A nanobody against a Bradyrhizobium DUF736 protein

The target is a DUF736 domain-containing protein from Bradyrhizobium.

Target sequence: MATIGNFTVNGNGFVGTVKTLALGTVKTKIVPAERTSDKAPDYRIFAGANIEFGAMWKKKSQDTGREYHSVKLDDPSFPAPIYATLVEVDGEEGHSLIWSRPSRD

Starting nanobody: QVQLQESGGGLVQAGGSLRLSCAASGSISSFDFVGWYRQAPGKQRELVAVITGAGIDYADSVKGRFTISRDNAKNTVYLQMDSLRPEDTAVYYCNADSLSNVDEDYWGQGTQVTVSS

The two are predicted to dock like this:
Amino acid sequence: MATIGNFTVNGNGFVGTVKTLALGTVKTKIVPAERTSDKAPDYRIFAGANIEFGAMWKKKSQDTGREYHSVKLDDPSFPAPIYATLVEVDGEEGHSLIWSRPSRD
Amino acid sequence: QVQLQESGGGLVQAGGSLRLSCAASGSISSFDFVGWYRQAPGKQRELVAVITGAGIDYADSVKGRFTISRDNAKNTVYLQMDSLRPEDTAVYYCNADSLSNVDEDYWGQGTQVTVSS
Repeated sequence: MATIGNFTVNGNGFVGTVKTLALGTVKTKIVPAERTSDKAPDYRIFAGANIEFGAMWKKKSQDTGREYHSVKLDDPSFPAPIYATLVEVDGEEGHSLIWSRPSRD
Repeated sequence: QVQLQESGGGLVQAGGSLRLSCAASGSISSFDFVGWYRQAPGKQRELVAVITGAGIDYADSVKGRFTISRDNAKNTVYLQMDSLRPEDTAVYYCNADSLSNVDEDYWGQGTQVTVSS
């Protein structure tokens, strides 16, 4: 697992940065979206102005009933999508974007 | 609408220092992102440093050498550049942006920094 971003709540959305070795440091906006279907994301994710490269869904764990935010980052330049979870940081203001190496299958 | 004006660029020897300033015509504290980008000849514009509500972040190539700060009372953002290298030669741009602005953000006209070996 790795922290690949840090965010703070701003109104109904989030602002912060995504940072990985390949991407460098990317100014990132997580903007509320108007949902058009059950599969549509709750948020759209932008790199700076006008470069959409991700989406976020508000989900609920079947095991614990806890809400969490599932994130997908994807762009034609990526060899594969980046999947992550946006989580509150205990004892601190803000949210961390946590990536884990996906299991095979 | 906010206007951004950079100053403090110039010619400096490798190992030297410069301090860039970006004066805003309005309240800079109302922006969600304030920061600095640079563009070297023939290269794409790259993020150098940014202040957000989540904290301060730097490009890896400048971390430990550059320091971003702001003075909200003066509506000014600073970039202190120490231990300058020829690779830091670029036009440096001030940038301000907000969560609600998905179409455009605010840019200064740029200030040239040239680092001689």

Every structure and binding effect here is computed rather than measured.

Q: Is F33H+D57R bad news for the nanobody's predicted binding?

A: Yes, very bad news. In the starting design, our first parent, CDR1 residue F33 lies against target V15, G16 and K27 through K29 (numbering runs sequentially along each chain), while CDR2 residue D57 hydrogen-bonds to target T17 and pairs with K19. The candidate finds no reliable pose. Arginine beside a lysine is a plausible problem, but so is the more polar histidine.

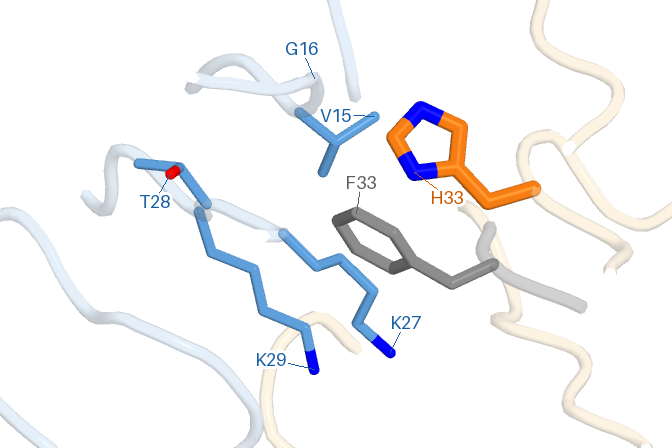
F33H beside target V15, G16 and K27 through K29, with the old side chain gray, the new one orange and target residues blue. In every panel, a dashed line is a polar contact in that particular model; some don't hold up in repeat predictions, and the text doesn't count them.

Q: With L99I, would you expect a stronger or weaker binder?

A: Stronger, by prediction, and it becomes the parent. In CDR3, leucine touches target N10, G13, V15 and K29, whereas isoleucine touches only G13 and V15. The contacts don't explain the gain.

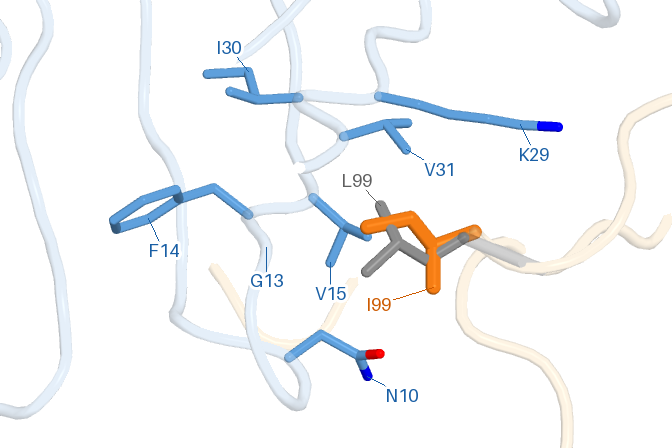
L99I beside target N10, G13 through V15 and K29 through V31.

Q: Imagine the parent with T52V+S98T. How does its modelled affinity compare?

A: It is higher, and both substitutions carry forward. Binder T52 only grazes target G16, while valine settles against V15 and G16, a sensible match for a nonpolar side chain. Binder T98 keeps serine's backbone hydrogen bond to target K29. Elsewhere, binder D57 and I99 gain packing as D32 and A54 lose some. Neither substitution can take sole credit.

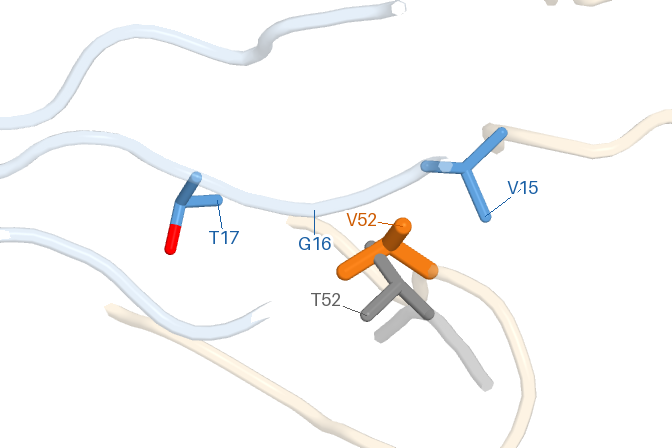
T52V beside target V15, G16 and T17.

Q: Does predicted binding get better or worse with I99Y?

A: Much worse. Tyrosine reaches target K29 and V31 and hydrogen-bonds to the I30 backbone, but gives up isoleucine's contacts with G13 and F14. Binder F33 also leaves target T28, and binder V102 leaves target V31. The ring may be too bulky to fit without disturbing its neighbors.

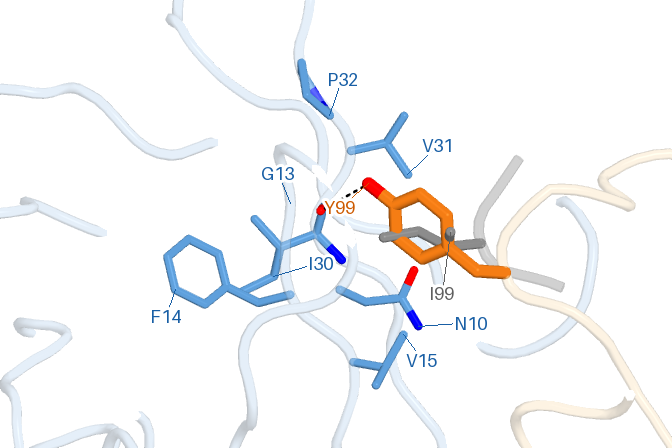
I99Y beside target N10, G13 through V15 and I30 through P32.

Q: Does D57G+N101F spell trouble for modelled binding?

A: Yes, serious trouble, with no dependable pose. Glycine removes the carboxylate that engages target T17 and K19, and phenylalanine adds bulk where the binder's backbone bonds to target K29. Either could be responsible.

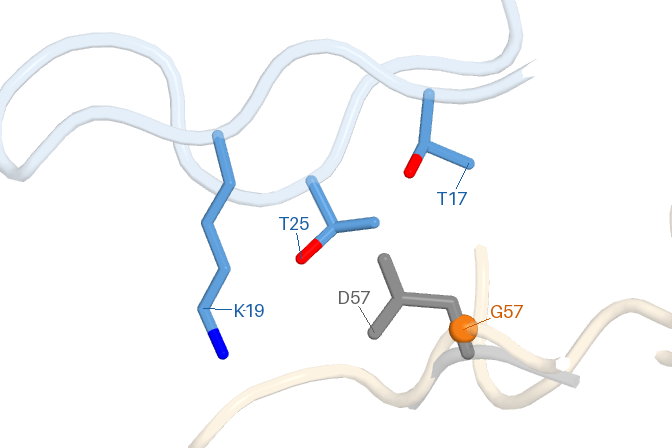
D57G beside target T17, K19 and T25.

Q: Would T98Q make for a stronger or weaker binder?

A: Weaker, in the prediction. Glutamine keeps the backbone hydrogen bond to target K29, but binder V102 loses touch with target V31. The longer side chain may alter how CDR3 sits.

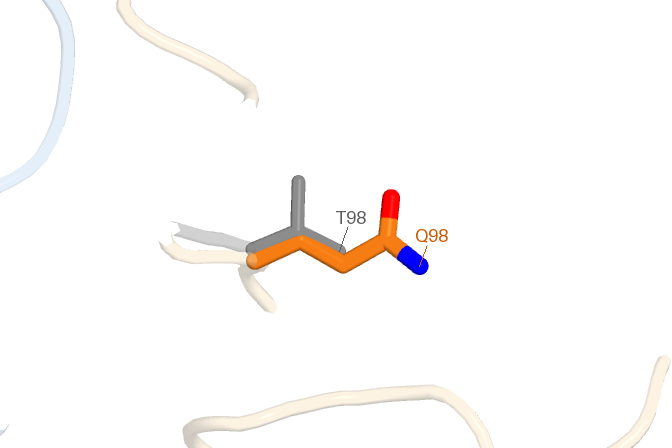
T98Q, with no target residue close enough to draw.

Q: Suppose the only change is T98V. Where does expected affinity land?

A: Far below the parent's, and the candidate cannot be placed with confidence. Valine has threonine's shape but no hydroxyl. Since this position bonds to target K29 through its backbone, the small hydroxyl side chain of serine or threonine may help by supporting the loop's shape.

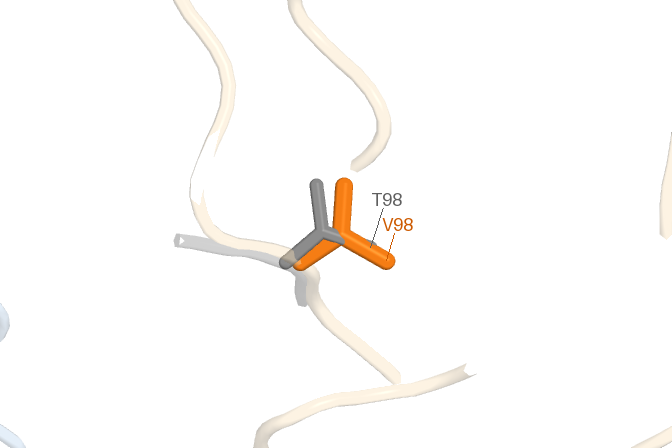
T98V, with no target residue near enough to show.

Q: Does computed binding improve or worsen with I99M+V102Y?

A: It gets far worse. Methionine keeps isoleucine's partners and adds target K29 and V31. Tyrosine, like valine, touches target V31 and F46 and bonds to N50, while binder D97 stops packing against target K27. The contacts hardly explain so large a drop, though crowding is possible.

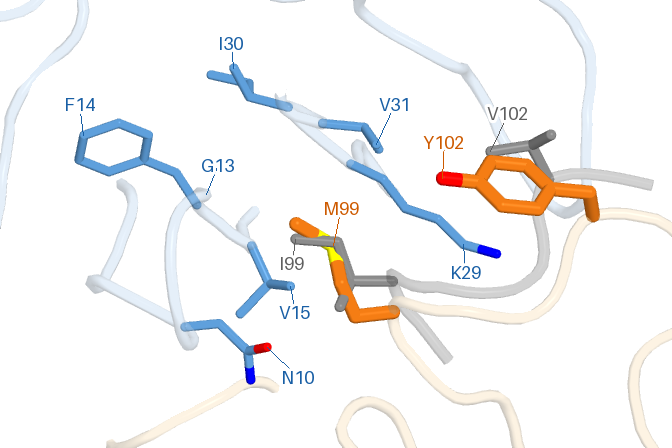
I99M+V102Y beside target N10, G13 through V15 and K29 through V31.

Q: Is F33L+I99L bad news for predicted binding?

A: No, it's good news, and this is the new parent. Binder L33 keeps target V15, K27 and K29 but releases T28. The restored L99 trades target N10 and F14 for V31. Binder D32, V50 and D97 gain packing on target N10, K27 and K29 respectively, although K27 loses its packing with binder D97 and its salt bridge to D105. The leucines may fit better together around target V15.

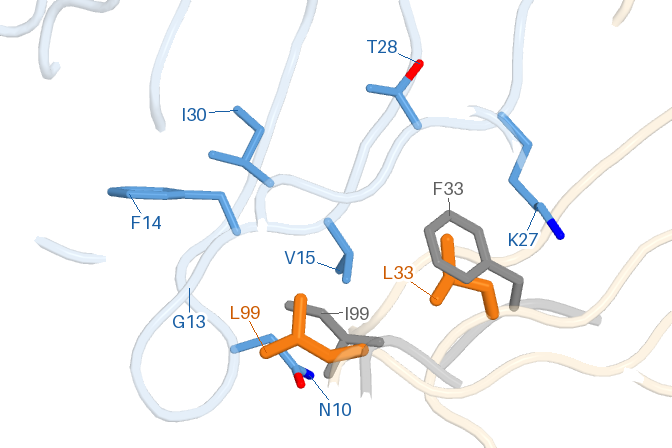
F33L+I99L beside target N10, G13 through V15, K27, T28 and I30.

Q: Would you call the D32F candidate stronger or weaker?

A: Much weaker, as modelled, with no trustworthy pose. Binder D32 rests against target N10, and a large nonpolar ring probably suits that polar spot poorly.

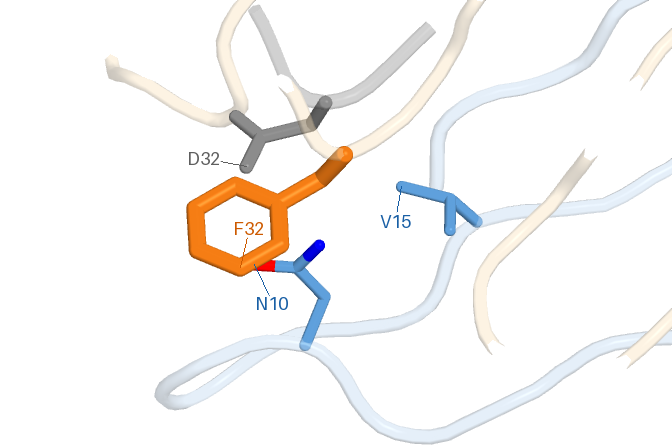
D32F beside target N10 and V15.

Q: Picture the parent with D32K+L99N. What happens to predicted affinity?

A: It falls sharply, and the pose shifts. Lysine keeps target N10 and adds T8, but asparagine abandons G13, V15 and V31 and merely brushes N10 and G11. Binder V52 slides from target V15 toward F7 and T8. Losing the hydrophobic leucine is a likely cause, though the charge reversal may contribute.

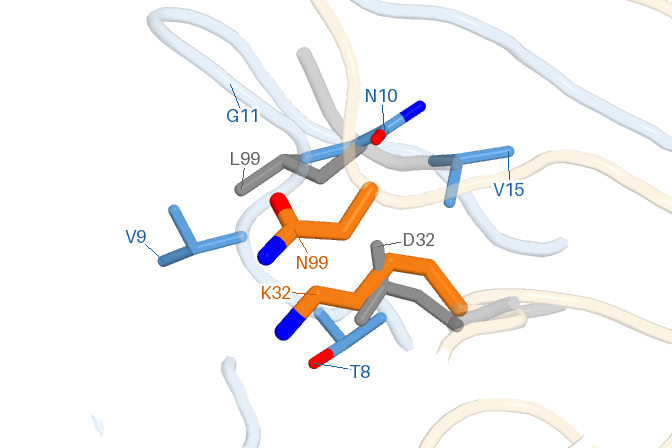
D32K+L99N beside target T8 through G11 and V15, with the old binder laid onto the new pose.

Q: Can you tell whether modelled binding declines or improves with Y58H?

A: Most likely neither, by prediction, so the parent stays. The binder's backbone keeps its hydrogen bond to target K19 and loses the one to T25, which appears dispensable here.

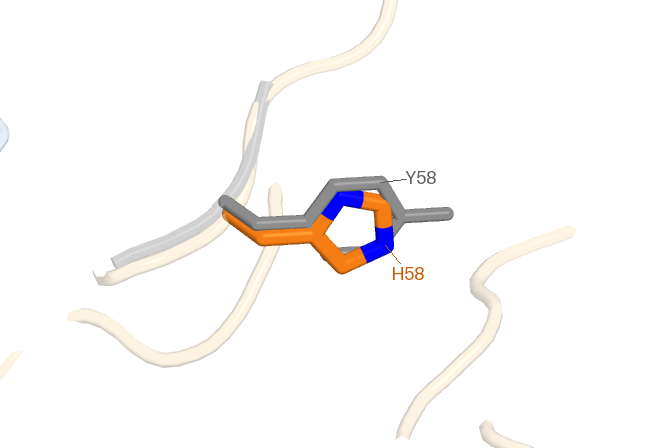
Y58H, with no target residue close enough to draw.

Q: Does Y58I+V102M hurt modelled binding?

A: Yes, badly. Isoleucine loses the backbone bonds to target K19 and T25. Methionine keeps target F46 but loses V31 and the backbone pairing with N50. Target K27 also switches its salt bridge from binder D97 to D105. With both sites disturbed, the blame can't be assigned.

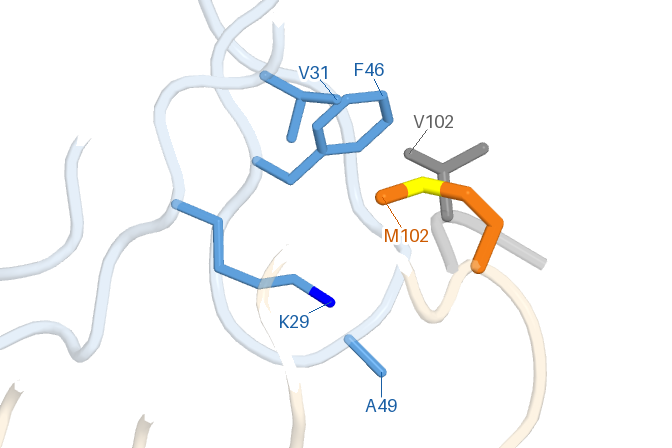
V102M beside target K29, V31, F46 and A49.

Q: Would V50S+N101W give a stronger or weaker binder?

A: Far weaker, in the prediction, and no convincing pose emerges. Serine replaces a valine that leans on target K27, while tryptophan enlarges a position whose backbone bonds to target K29. Lost packing, added bulk or both could matter.

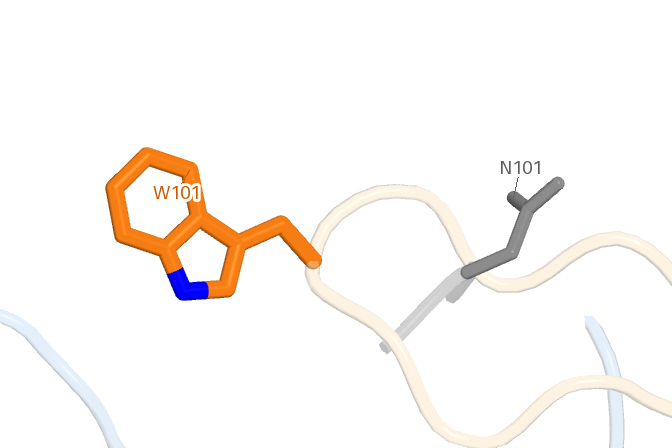
N101W laid onto the parent's pose, with no target residue near enough to show.

Q: If a candidate differs only by V102A, how does its computed affinity compare?

A: It is much lower. Alanine still touches target F46 but loses V31, and binder positions 102 and 103 both lose their backbone bonds to target N50. Valine seems to be the size that seats this stretch of CDR3.

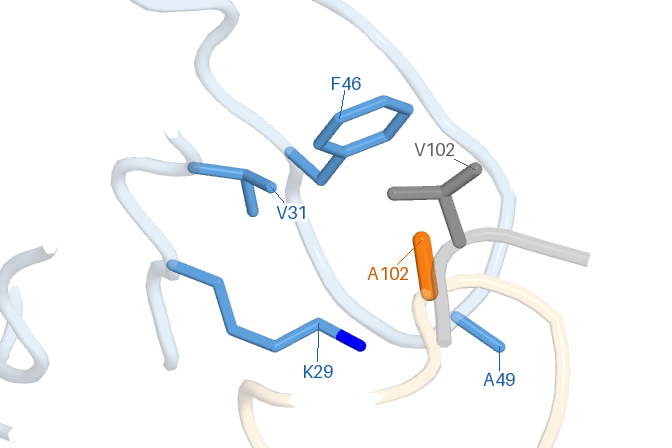
V102A beside target K29, V31, F46 and A49.

Q: With Y58H+L99I, does predicted binding get worse or better?

A: It is about the same, so the parent stays. Histidine again drops the bond to target T25, while isoleucine adds target F14 to leucine's contacts. L99I helps in the starting design, so its value seems to depend on its neighbors.

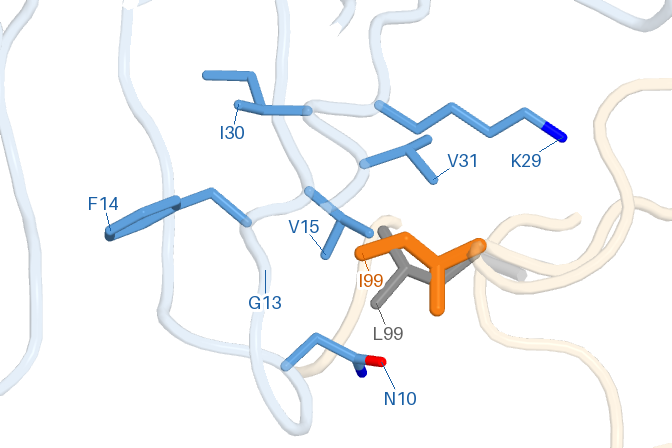
L99I beside target N10, G13 through V15 and K29 through V31.

The best design overall carries F33L+T52V+S98T, with position 99 back at leucine. It is predicted to bind far better than the start, with a confidently modelled interface.

Final sequence: QVQLQESGGGLVQAGGSLRLSCAASGSISSFDLVGWYRQAPGKQRELVAVIVGAGIDYADSVKGRFTISRDNAKNTVYLQMDSLRPEDTAVYYCNADTLSNVDEDYWGQGTQVTVSS

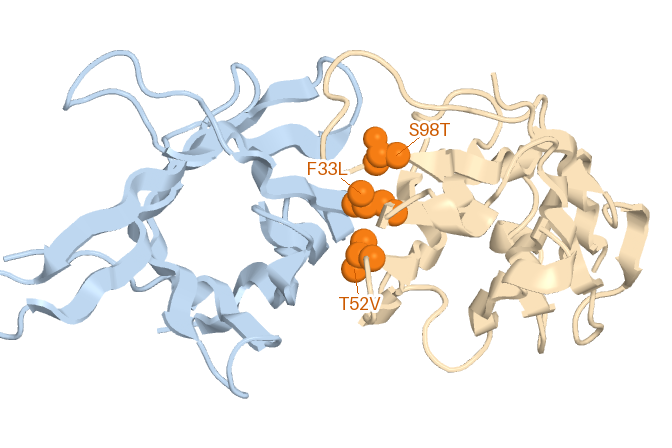
The final complex, with the target pale blue, the binder pale orange and side chains that differ from the start as orange spheres.

The predictions favor modest aliphatic side chains against this target's strands: binder L33, V52 and leucine or isoleucine at 99 around target V15, and binder V102 against target V31 and F46. They also favor acids facing the lysines, with binder D57 and D60 at target K19, and binder D97 at target K27 and K29. Backbone hydrogen bonds from binder 58, 98 and 101 through 103 complete the interface, with tyrosine or histidine accepted at 58 and a small hydroxyl side chain preferred at 98.

On the binder, the predictions disfavor phenylalanine at 32, glutamine or valine at 98, tyrosine at 99 and alanine at 102. Removing D57, making 99 polar, putting an aromatic at 101 and enlarging 102 also look risky, though that evidence comes only from paired substitutions.